# Designing a nanobody against 7-cyano-7-deazaguanine reductase

The target is NADPH-dependent 7-cyano-7-deazaguanine reductase from Actinomycetes.

Target sequence: MDAGGLETFPAPAGIGVVRFRTAELTAFCPVTAQPDLYAMDFGYLPDDRCLESKSFKLYLHSFRDRGIFCETLAVTLLQDLVAVLRPRAATVRLEQQVRGGLVLHAQADHEGGVR

Starting nanobody, numbered sequentially along the chain: QVQLQESGGGLVAAGGSLRLSCAASGNTFSIKIMGWYRQAPGKERELVASISSDGSTNYADSVKGRFTISRDNAKNTVYLAMASLKPEDTAVYYCAASDFFFPALGRMLEGTVDYWGQGTQVTVSS

Computed backbone of the complex, before any changes:
Amino acid sequence: MDAGGLETFPAPAGIGVVRFRTAELTAFCPVTAQPDLYAMDFGYLPDDRCLESKSFKLYLHSFRDRGIFCETLAVTLLQDLVAVLRPRAATVRLEQQVRGGLVLHAQADHEGGVR
Amino acid sequence: QVQLQESGGGLVAAGGSLRLSCAASGNTFSIKIMGWYRQAPGKERELVASISSDGSTNYADSVKGRFTISRDNAKNTVYLAMASLKPEDTAVYYCAASDFFFPALGRMLEGTVDYWGQGTQVTVSS
Repeated sequence: MDAGGLETFPAPAGIGVVRFRTAELTAFCPVTAQPDLYAMDFGYLPDDRCLESKSFKLYLHSFRDRGIFCETLAVTLLQDLVAVLRPRAATVRLEQQVRGGLVLHAQADHEGGVR
Repeated sequence: QVQLQESGGGLVAAGGSLRLSCAASGNTFSIKIMGWYRQAPGKERELVASISSDGSTNYADSVKGRFTISRDNAKNTVYLAMASLKPEDTAVYYCAASDFFFPALGRMLEGTVDYWGQGTQVTVSS
């Protein structure tokens, strides 16, 4: 499922920061074709829309068959989420699980420019 | 896991000064922003000042010009220098830290705080 499957609902009055975390995001390394496991931390400050969580879970699952670099994945997630949410601010941070003694962190940030 | 240890609170006369310290220990390399909140009796907790990992600072309007937040990167310690203290500054002051903040906002949001200190009392006598 691509970004077209992400669903939103009206943000309730009074909502502040909304944050999604998971340790179960999977994709493939584009070089080795081995699975890459990620911890993901996504936060946003809603304007008028909130992200529907079931559609988001399915969207994240769709990456399991995709070859993608960690840095590209972070940017892709942010761009897709910003397109459907148009939030006041948003941040995606990924931590790629250790292989060979390296831990990779990638972060993508968005400012909506309003208030 | 991160542990926050505050120090430097106490009783001080109006017009006086205090310096609060917050030492962070444990897995601190992930911390992106630290700050100070305060809570007076019967009031909601409010952000006093924050400092991001790139050194950007933010202050509540009520303390601008009187309080200064700073960071010692080598010690993972954040300081709040409080000058020209007023009785209205009386509160429990809490150190806060988060591995997450919105760079575009440049300040800490309470909903993103991952770690809290136990608090230190500041009392300003008239």

All structures and outcomes here are computed predictions, and none has been checked by experiment.

## Candidate 1

With Phe100→Gln + Phe101→Tyr + Ala104→Lys in the nanobody's CDR3, the modelled interface deteriorates relative to the parent, the best design so far. All three mutations add polarity, but neither design docks reliably, so contacts cannot explain the difference.

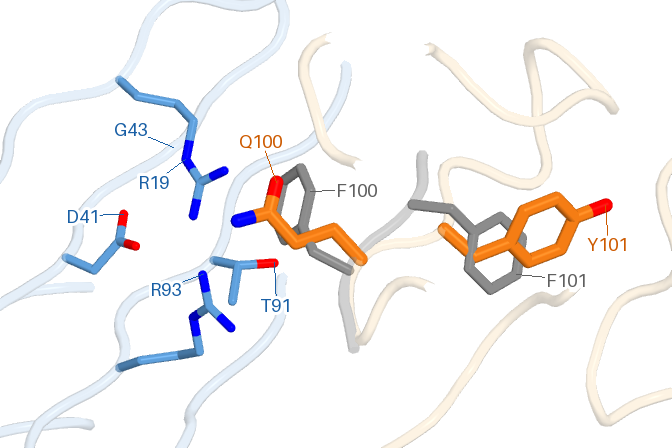
Phe100→Gln + Phe101→Tyr near target Arg19, Asp41, Gly43, Thr91 and Arg93, with the old binder laid onto the new pose (old side chains gray, new orange, target residues blue). These views use one predicted model apiece and draw its polar contacts as dashes; the description keeps to bonds found in a majority of the models.

## Candidate 2

Phe101→Ala is predicted to be harmful. It trims an aromatic CDR3 side chain to a methyl group. The binding mode is uncertain before and after, so the loss cannot be traced to a contact.

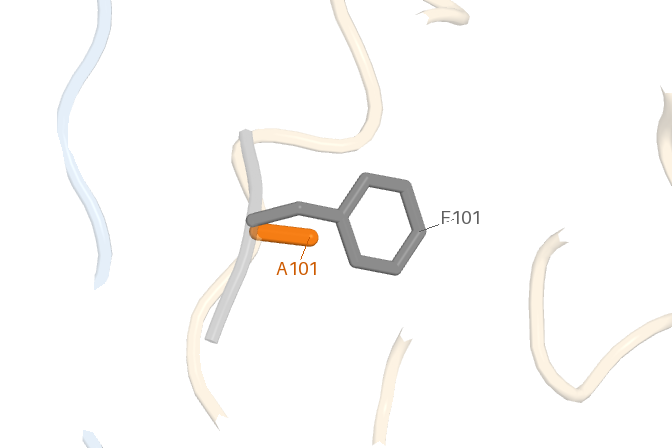
Phe101→Ala, with no target residue close enough to be drawn.

## Candidate 3

Ala104→Asp makes the modelled interface deteriorate. CDR3 gains a negative charge but still finds no dependable placement, leaving the cause open. The starting design remains the parent.

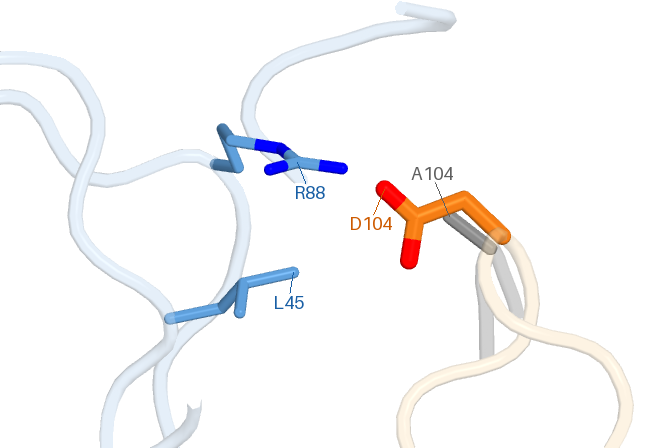
Ala104→Asp near target Leu45 and Arg88, with the old binder laid onto the new pose.

## Candidate 4

Phe100→Tyr + Phe102→Leu + Leu109→Phe is predicted to be harmful. These CDR3 side chains change shape while staying largely hydrophobic, and again there is no trustworthy pose to interpret.

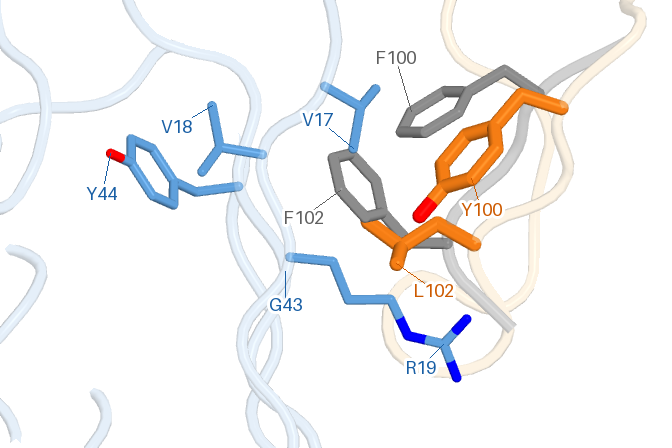
Phe102→Leu + Phe100→Tyr near target Val17, Val18, Arg19, Gly43 and Tyr44, with the old binder laid onto the new pose.

## Candidate 5

With Phe29→Tyr + Lys32→Gln + Thr112→Leu, the modelled interface improves, and a defined pose emerges. In CDR1, Gln32 hydrogen-bonds to the target's Arg93 and rests against it, while Tyr29 has no consistent partner. In CDR3, Leu112 packs against target Val17 and Arg19.

Replacing lysine may relieve repulsion from Arg93, and leucine offers more nonpolar surface than threonine, but no single mutation can be credited. This candidate becomes the parent.

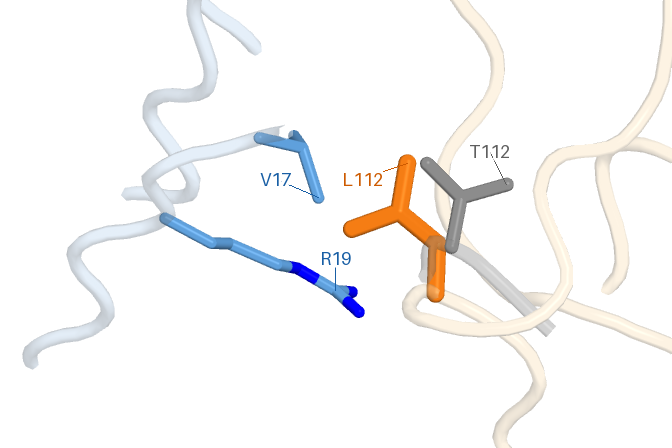
Thr112→Leu beside target Val17 and Arg19.

## Candidate 6

Phe100→Asn + Leu105→Ile + Leu112→Val is predicted to be very harmful, and the pose becomes uncertain. In the parent, Phe100 lies across the target's strands at Arg19, Asp41, Phe42, Gly43 and Thr91, while Leu105 only grazes target Leu45. Small, polar asparagine probably cannot replace that broad ring, though shortening Leu112 beside target Val17 and Arg19 may also contribute.

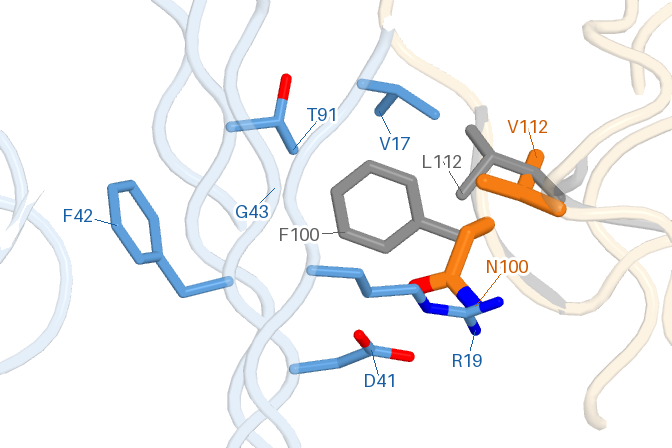
Phe100→Asn + Leu112→Val laid onto the parent's pose, near target Val17, Arg19, Asp41, Phe42, Gly43 and Thr91.

## Candidate 7

Under Leu109→Pro, the modelled interface deteriorates sharply. The nanobody's Leu109 packs against Val17 in a target loop, and without it no reliable pose remains. Proline has less reach and restricts the backbone, and either could unsettle CDR3.

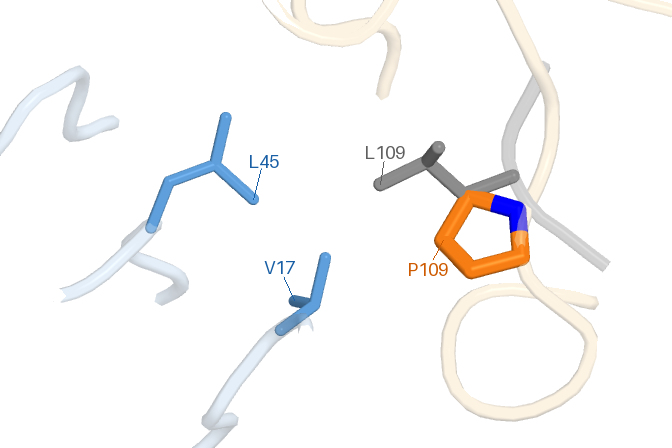
Leu109→Pro near target Val17 and Leu45.

## Candidate 8

Ser98→Ala + Asp99→Asn + Phe102→Arg is predicted to be strongly harmful, with docking no longer well defined. The parent's Ser98 brushes target Arg19, and Asp99 brushes Arg19 and Arg21. Phe102 is far more engaged, covering target Val17, Gly43, Tyr44, Leu45, Ala89, Ala90 and Thr91. Putting a charge on this largely nonpolar patch is a plausible cause, although neutralizing Asp99 near arginines could matter too.

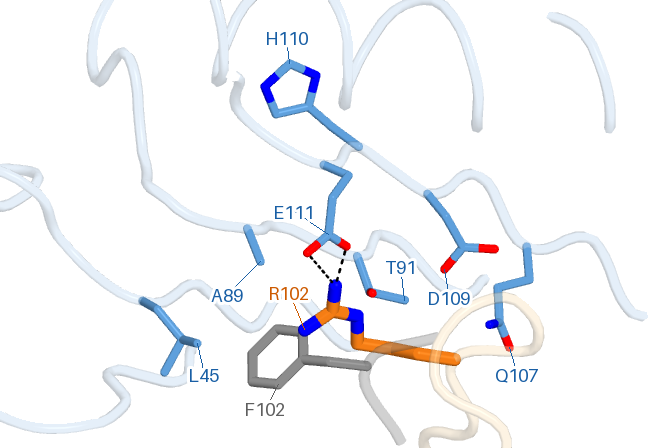
Phe102→Arg near target Leu45, Ala89, Thr91, Gln107, Asp109, His110 and Glu111.

## Candidate 9

Leu109→Thr is predicted to be harmful, though less so than proline. Leucine's contact with target Val17 again gives way to an uncertain pose. Since threonine lacks proline's backbone constraint, the two results together suggest that the hydrophobic side chain itself matters.

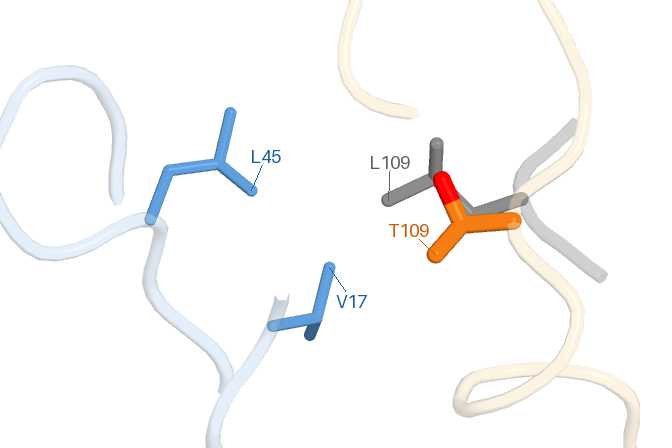
Leu109→Thr near target Val17 and Leu45.

## Candidate 10

With Phe102→Tyr + Leu109→Tyr + Asp114→Thr, the modelled interface deteriorates greatly and loses its clear arrangement. Hydroxyl groups arrive at two hydrophobic positions that both touch target Val17. Threonine also cannot form the salt bridges that Asp114 makes with target Arg19 and Arg21. Any of these changes could be responsible.

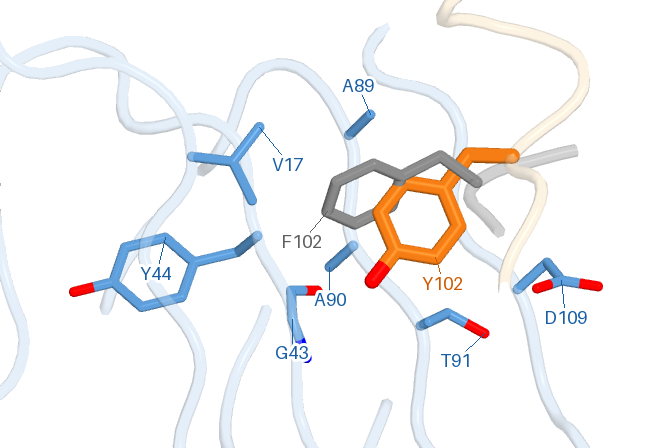
Phe102→Tyr near target Val17, Gly43, Tyr44, Ala89, Ala90, Thr91 and Asp109.

## Candidate 11

Gly111→Glu is predicted to be helpful. The CDR3 glycine has no lasting contact with the target, whereas glutamate packs against target Val17. Valine cannot pair with a charge, so the gain may come from the side chain's methylene groups or from a less flexible loop. The mutation is carried forward in the new parent.

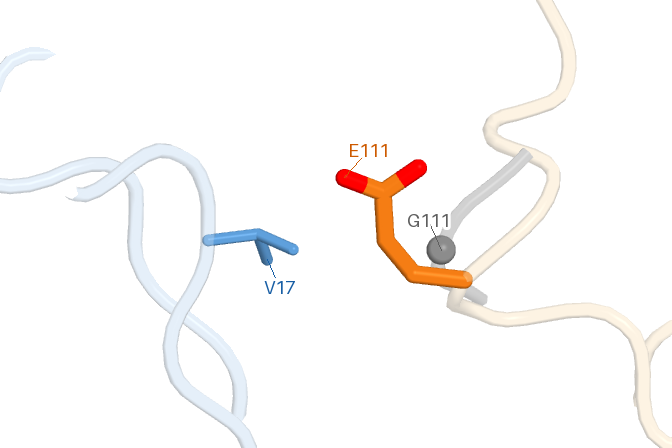
Gly111→Glu beside target Val17.

## Candidate 12

Phe100→Arg + Phe102→Val + Asp114→Asn is predicted to be severely harmful, leaving no convincing pose. Arginine replaces a ring lying against target Arg19, where like charges could repel. Valine offers less to cover the patch around target Gly43 and Tyr44, and asparagine gives up the salt bridge to Arg19. Their separate costs are unknown.

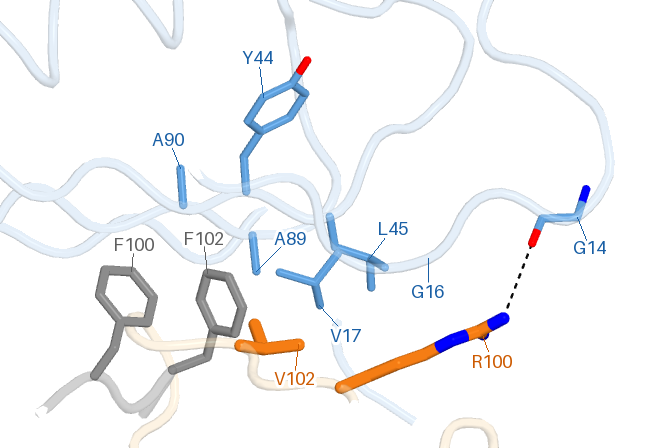
Phe102→Val + Phe100→Arg near target Gly14, Gly16, Val17, Tyr44, Leu45, Ala89 and Ala90.

## Candidate 13

The modelled interface deteriorates markedly with Ala104→Lys + Leu112→Tyr + Asp114→Asn, and placement becomes unreliable. The parent's Ala104 touches the target's Glu111, so lysine might seem a good match. Any benefit is hidden, however, in a candidate that also enlarges the side chain at target Val17 and Arg19 and removes Asp114's salt bridge.

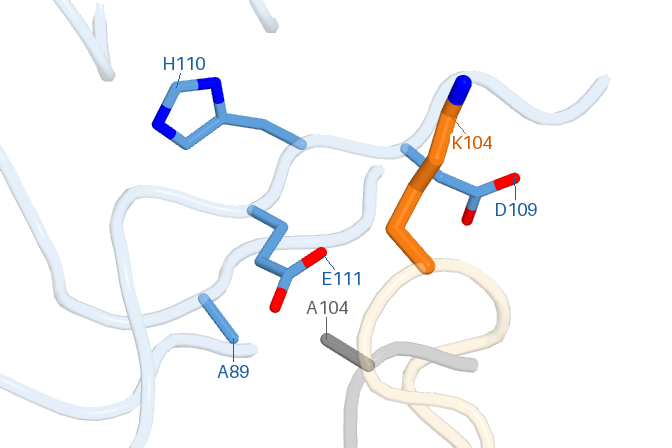
Ala104→Lys near target Ala89, Asp109, His110 and Glu111.

## Candidate 14

With Phe102→Met, the modelled interface improves greatly. Methionine keeps phenylalanine's contacts with target Gly43, Tyr44, Ala90 and Thr91, lets go of Val17 and Leu45, and picks up Ala89. Nearby, the nanobody's Phe100 now reaches target Arg93, and the Phe101 backbone hydrogen-bonds to target Gln107.

A flexible, unbranched hydrophobic chain may let the whole loop settle better than a rigid ring does. This candidate becomes the parent.

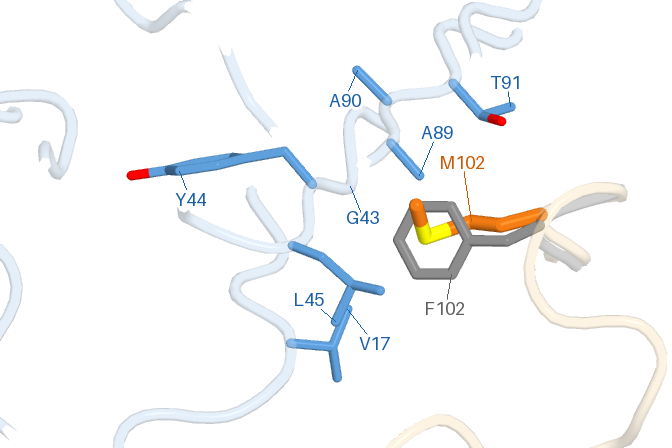
Phe102→Met near target Val17, Gly43, Tyr44, Leu45, Ala89, Ala90 and Thr91.

## Candidate 15

Pro103→Glu is predicted to be very harmful. Proline rests against the target's Asp109, while glutamate finds no steady partner. Met102 gains a contact with target Leu45, but Phe100 loses Phe42 and Arg93, and Phe101 loses its hydrogen bond to Gln107. Repulsion from Asp109, or the loss of proline's rigidity, could explain why the damage spreads along the loop.

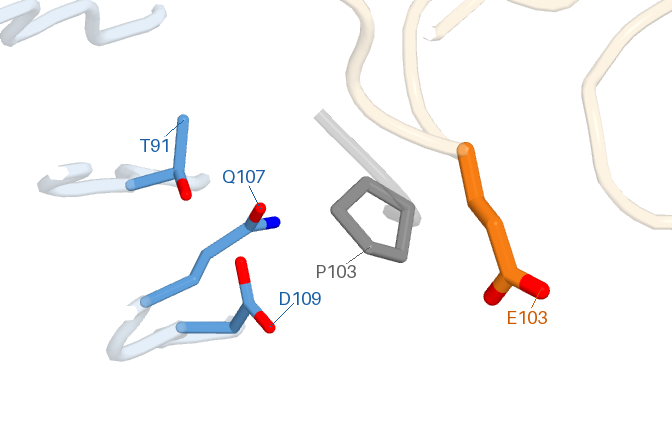
Pro103→Glu near target Thr91, Gln107 and Asp109.

## Candidate 16

Ala104→Gly + Leu109→Phe + Leu112→Arg makes the modelled interface deteriorate steeply, and no dependable pose survives. Glycine removes the methyl group touching target Glu111, and phenylalanine adds bulk at target Val17. Arginine brings positive charge to where Leu112 packs against Val17 and Arg19 and hydrogen-bonds to Arg19 through its backbone. Repulsion is plausible, but is not tested in isolation.

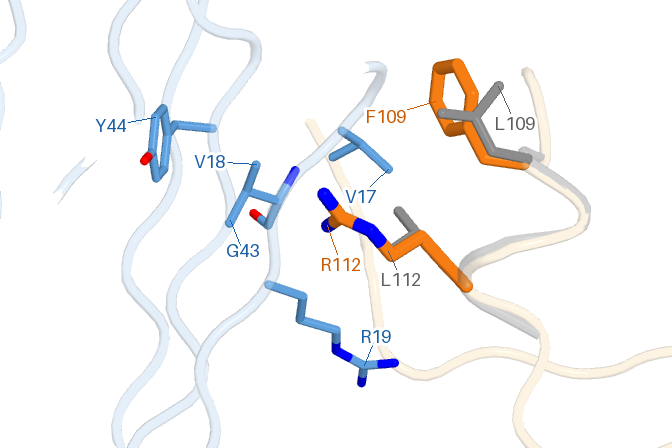
Leu112→Arg + Leu109→Phe laid onto the parent's pose, near target Val17, Val18, Arg19, Gly43 and Tyr44.

## Candidate 17

Leu112→His is predicted to be strongly harmful. Histidine retains both the packing and the backbone hydrogen bond with target Arg19, but no longer touches Val17. This suggests that leucine's nonpolar contact with the valine is important, and that a polar ring substitutes poorly.

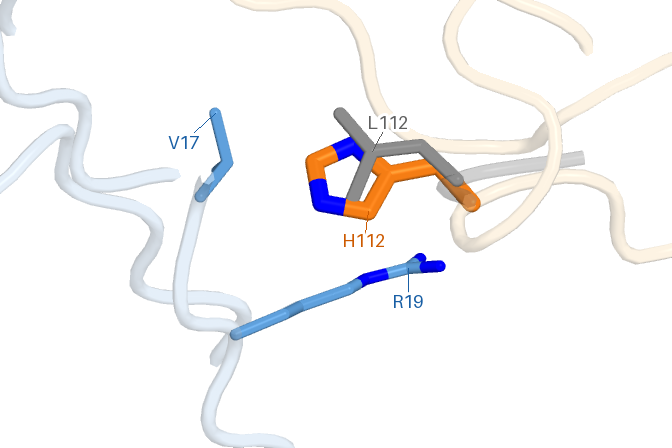
Leu112→His near target Val17 and Arg19.

## What the target wants from a binder

The best design is candidate 14, carrying Phe29→Tyr + Lys32→Gln + Phe102→Met + Gly111→Glu + Thr112→Leu. Its modelled interface is confidently placed and greatly improved over the start.

Final sequence: QVQLQESGGGLVAAGGSLRLSCAASGNTYSIQIMGWYRQAPGKERELVASISSDGSTNYADSVKGRFTISRDNAKNTVYLAMASLKPEDTAVYYCAASDFFMPALGRMLEELVDYWGQGTQVTVSS

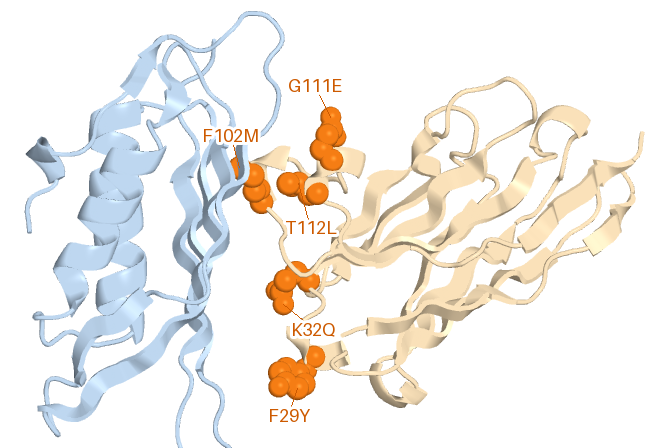
The whole final complex, with the target pale blue, the binder pale orange and side chains that differ from the start as orange spheres.

The predictions favor a hydrophobic CDR3 lying across the target's strands. Flexible Met102 suits the patch from target Gly43 and Tyr44 to Ala89, Ala90 and Thr91, and Pro103 suits the surface at target Asp109. Phe100 spreads its ring from target Arg19 to Arg93, though it is never mutated alone. At target Val17, the predictions favor leucine at nanobody positions 109 and 112. Glutamate is preferred to glycine at nanobody position 111, although its Val17 contact does not persist in the final model.

Polar partners complete the interface. The nanobody's Asp114 forms salt bridges with target Arg19 and Arg21, Asp99 pairs with Arg21, Gln32 hydrogen-bonds to Arg93, and the Phe101 backbone meets Gln107. Tyr29, Ala104 and Leu105 pack against target His105, Glu111 and Leu45, respectively. None of these contacts has its value isolated.

On the nanobody, the predictions argue most directly against glutamate at 103, proline or threonine at 109, and histidine at 112. Combined mutations give more tentative warnings against placing arginine at 100, 102 or 112, or removing the negative charge at 114.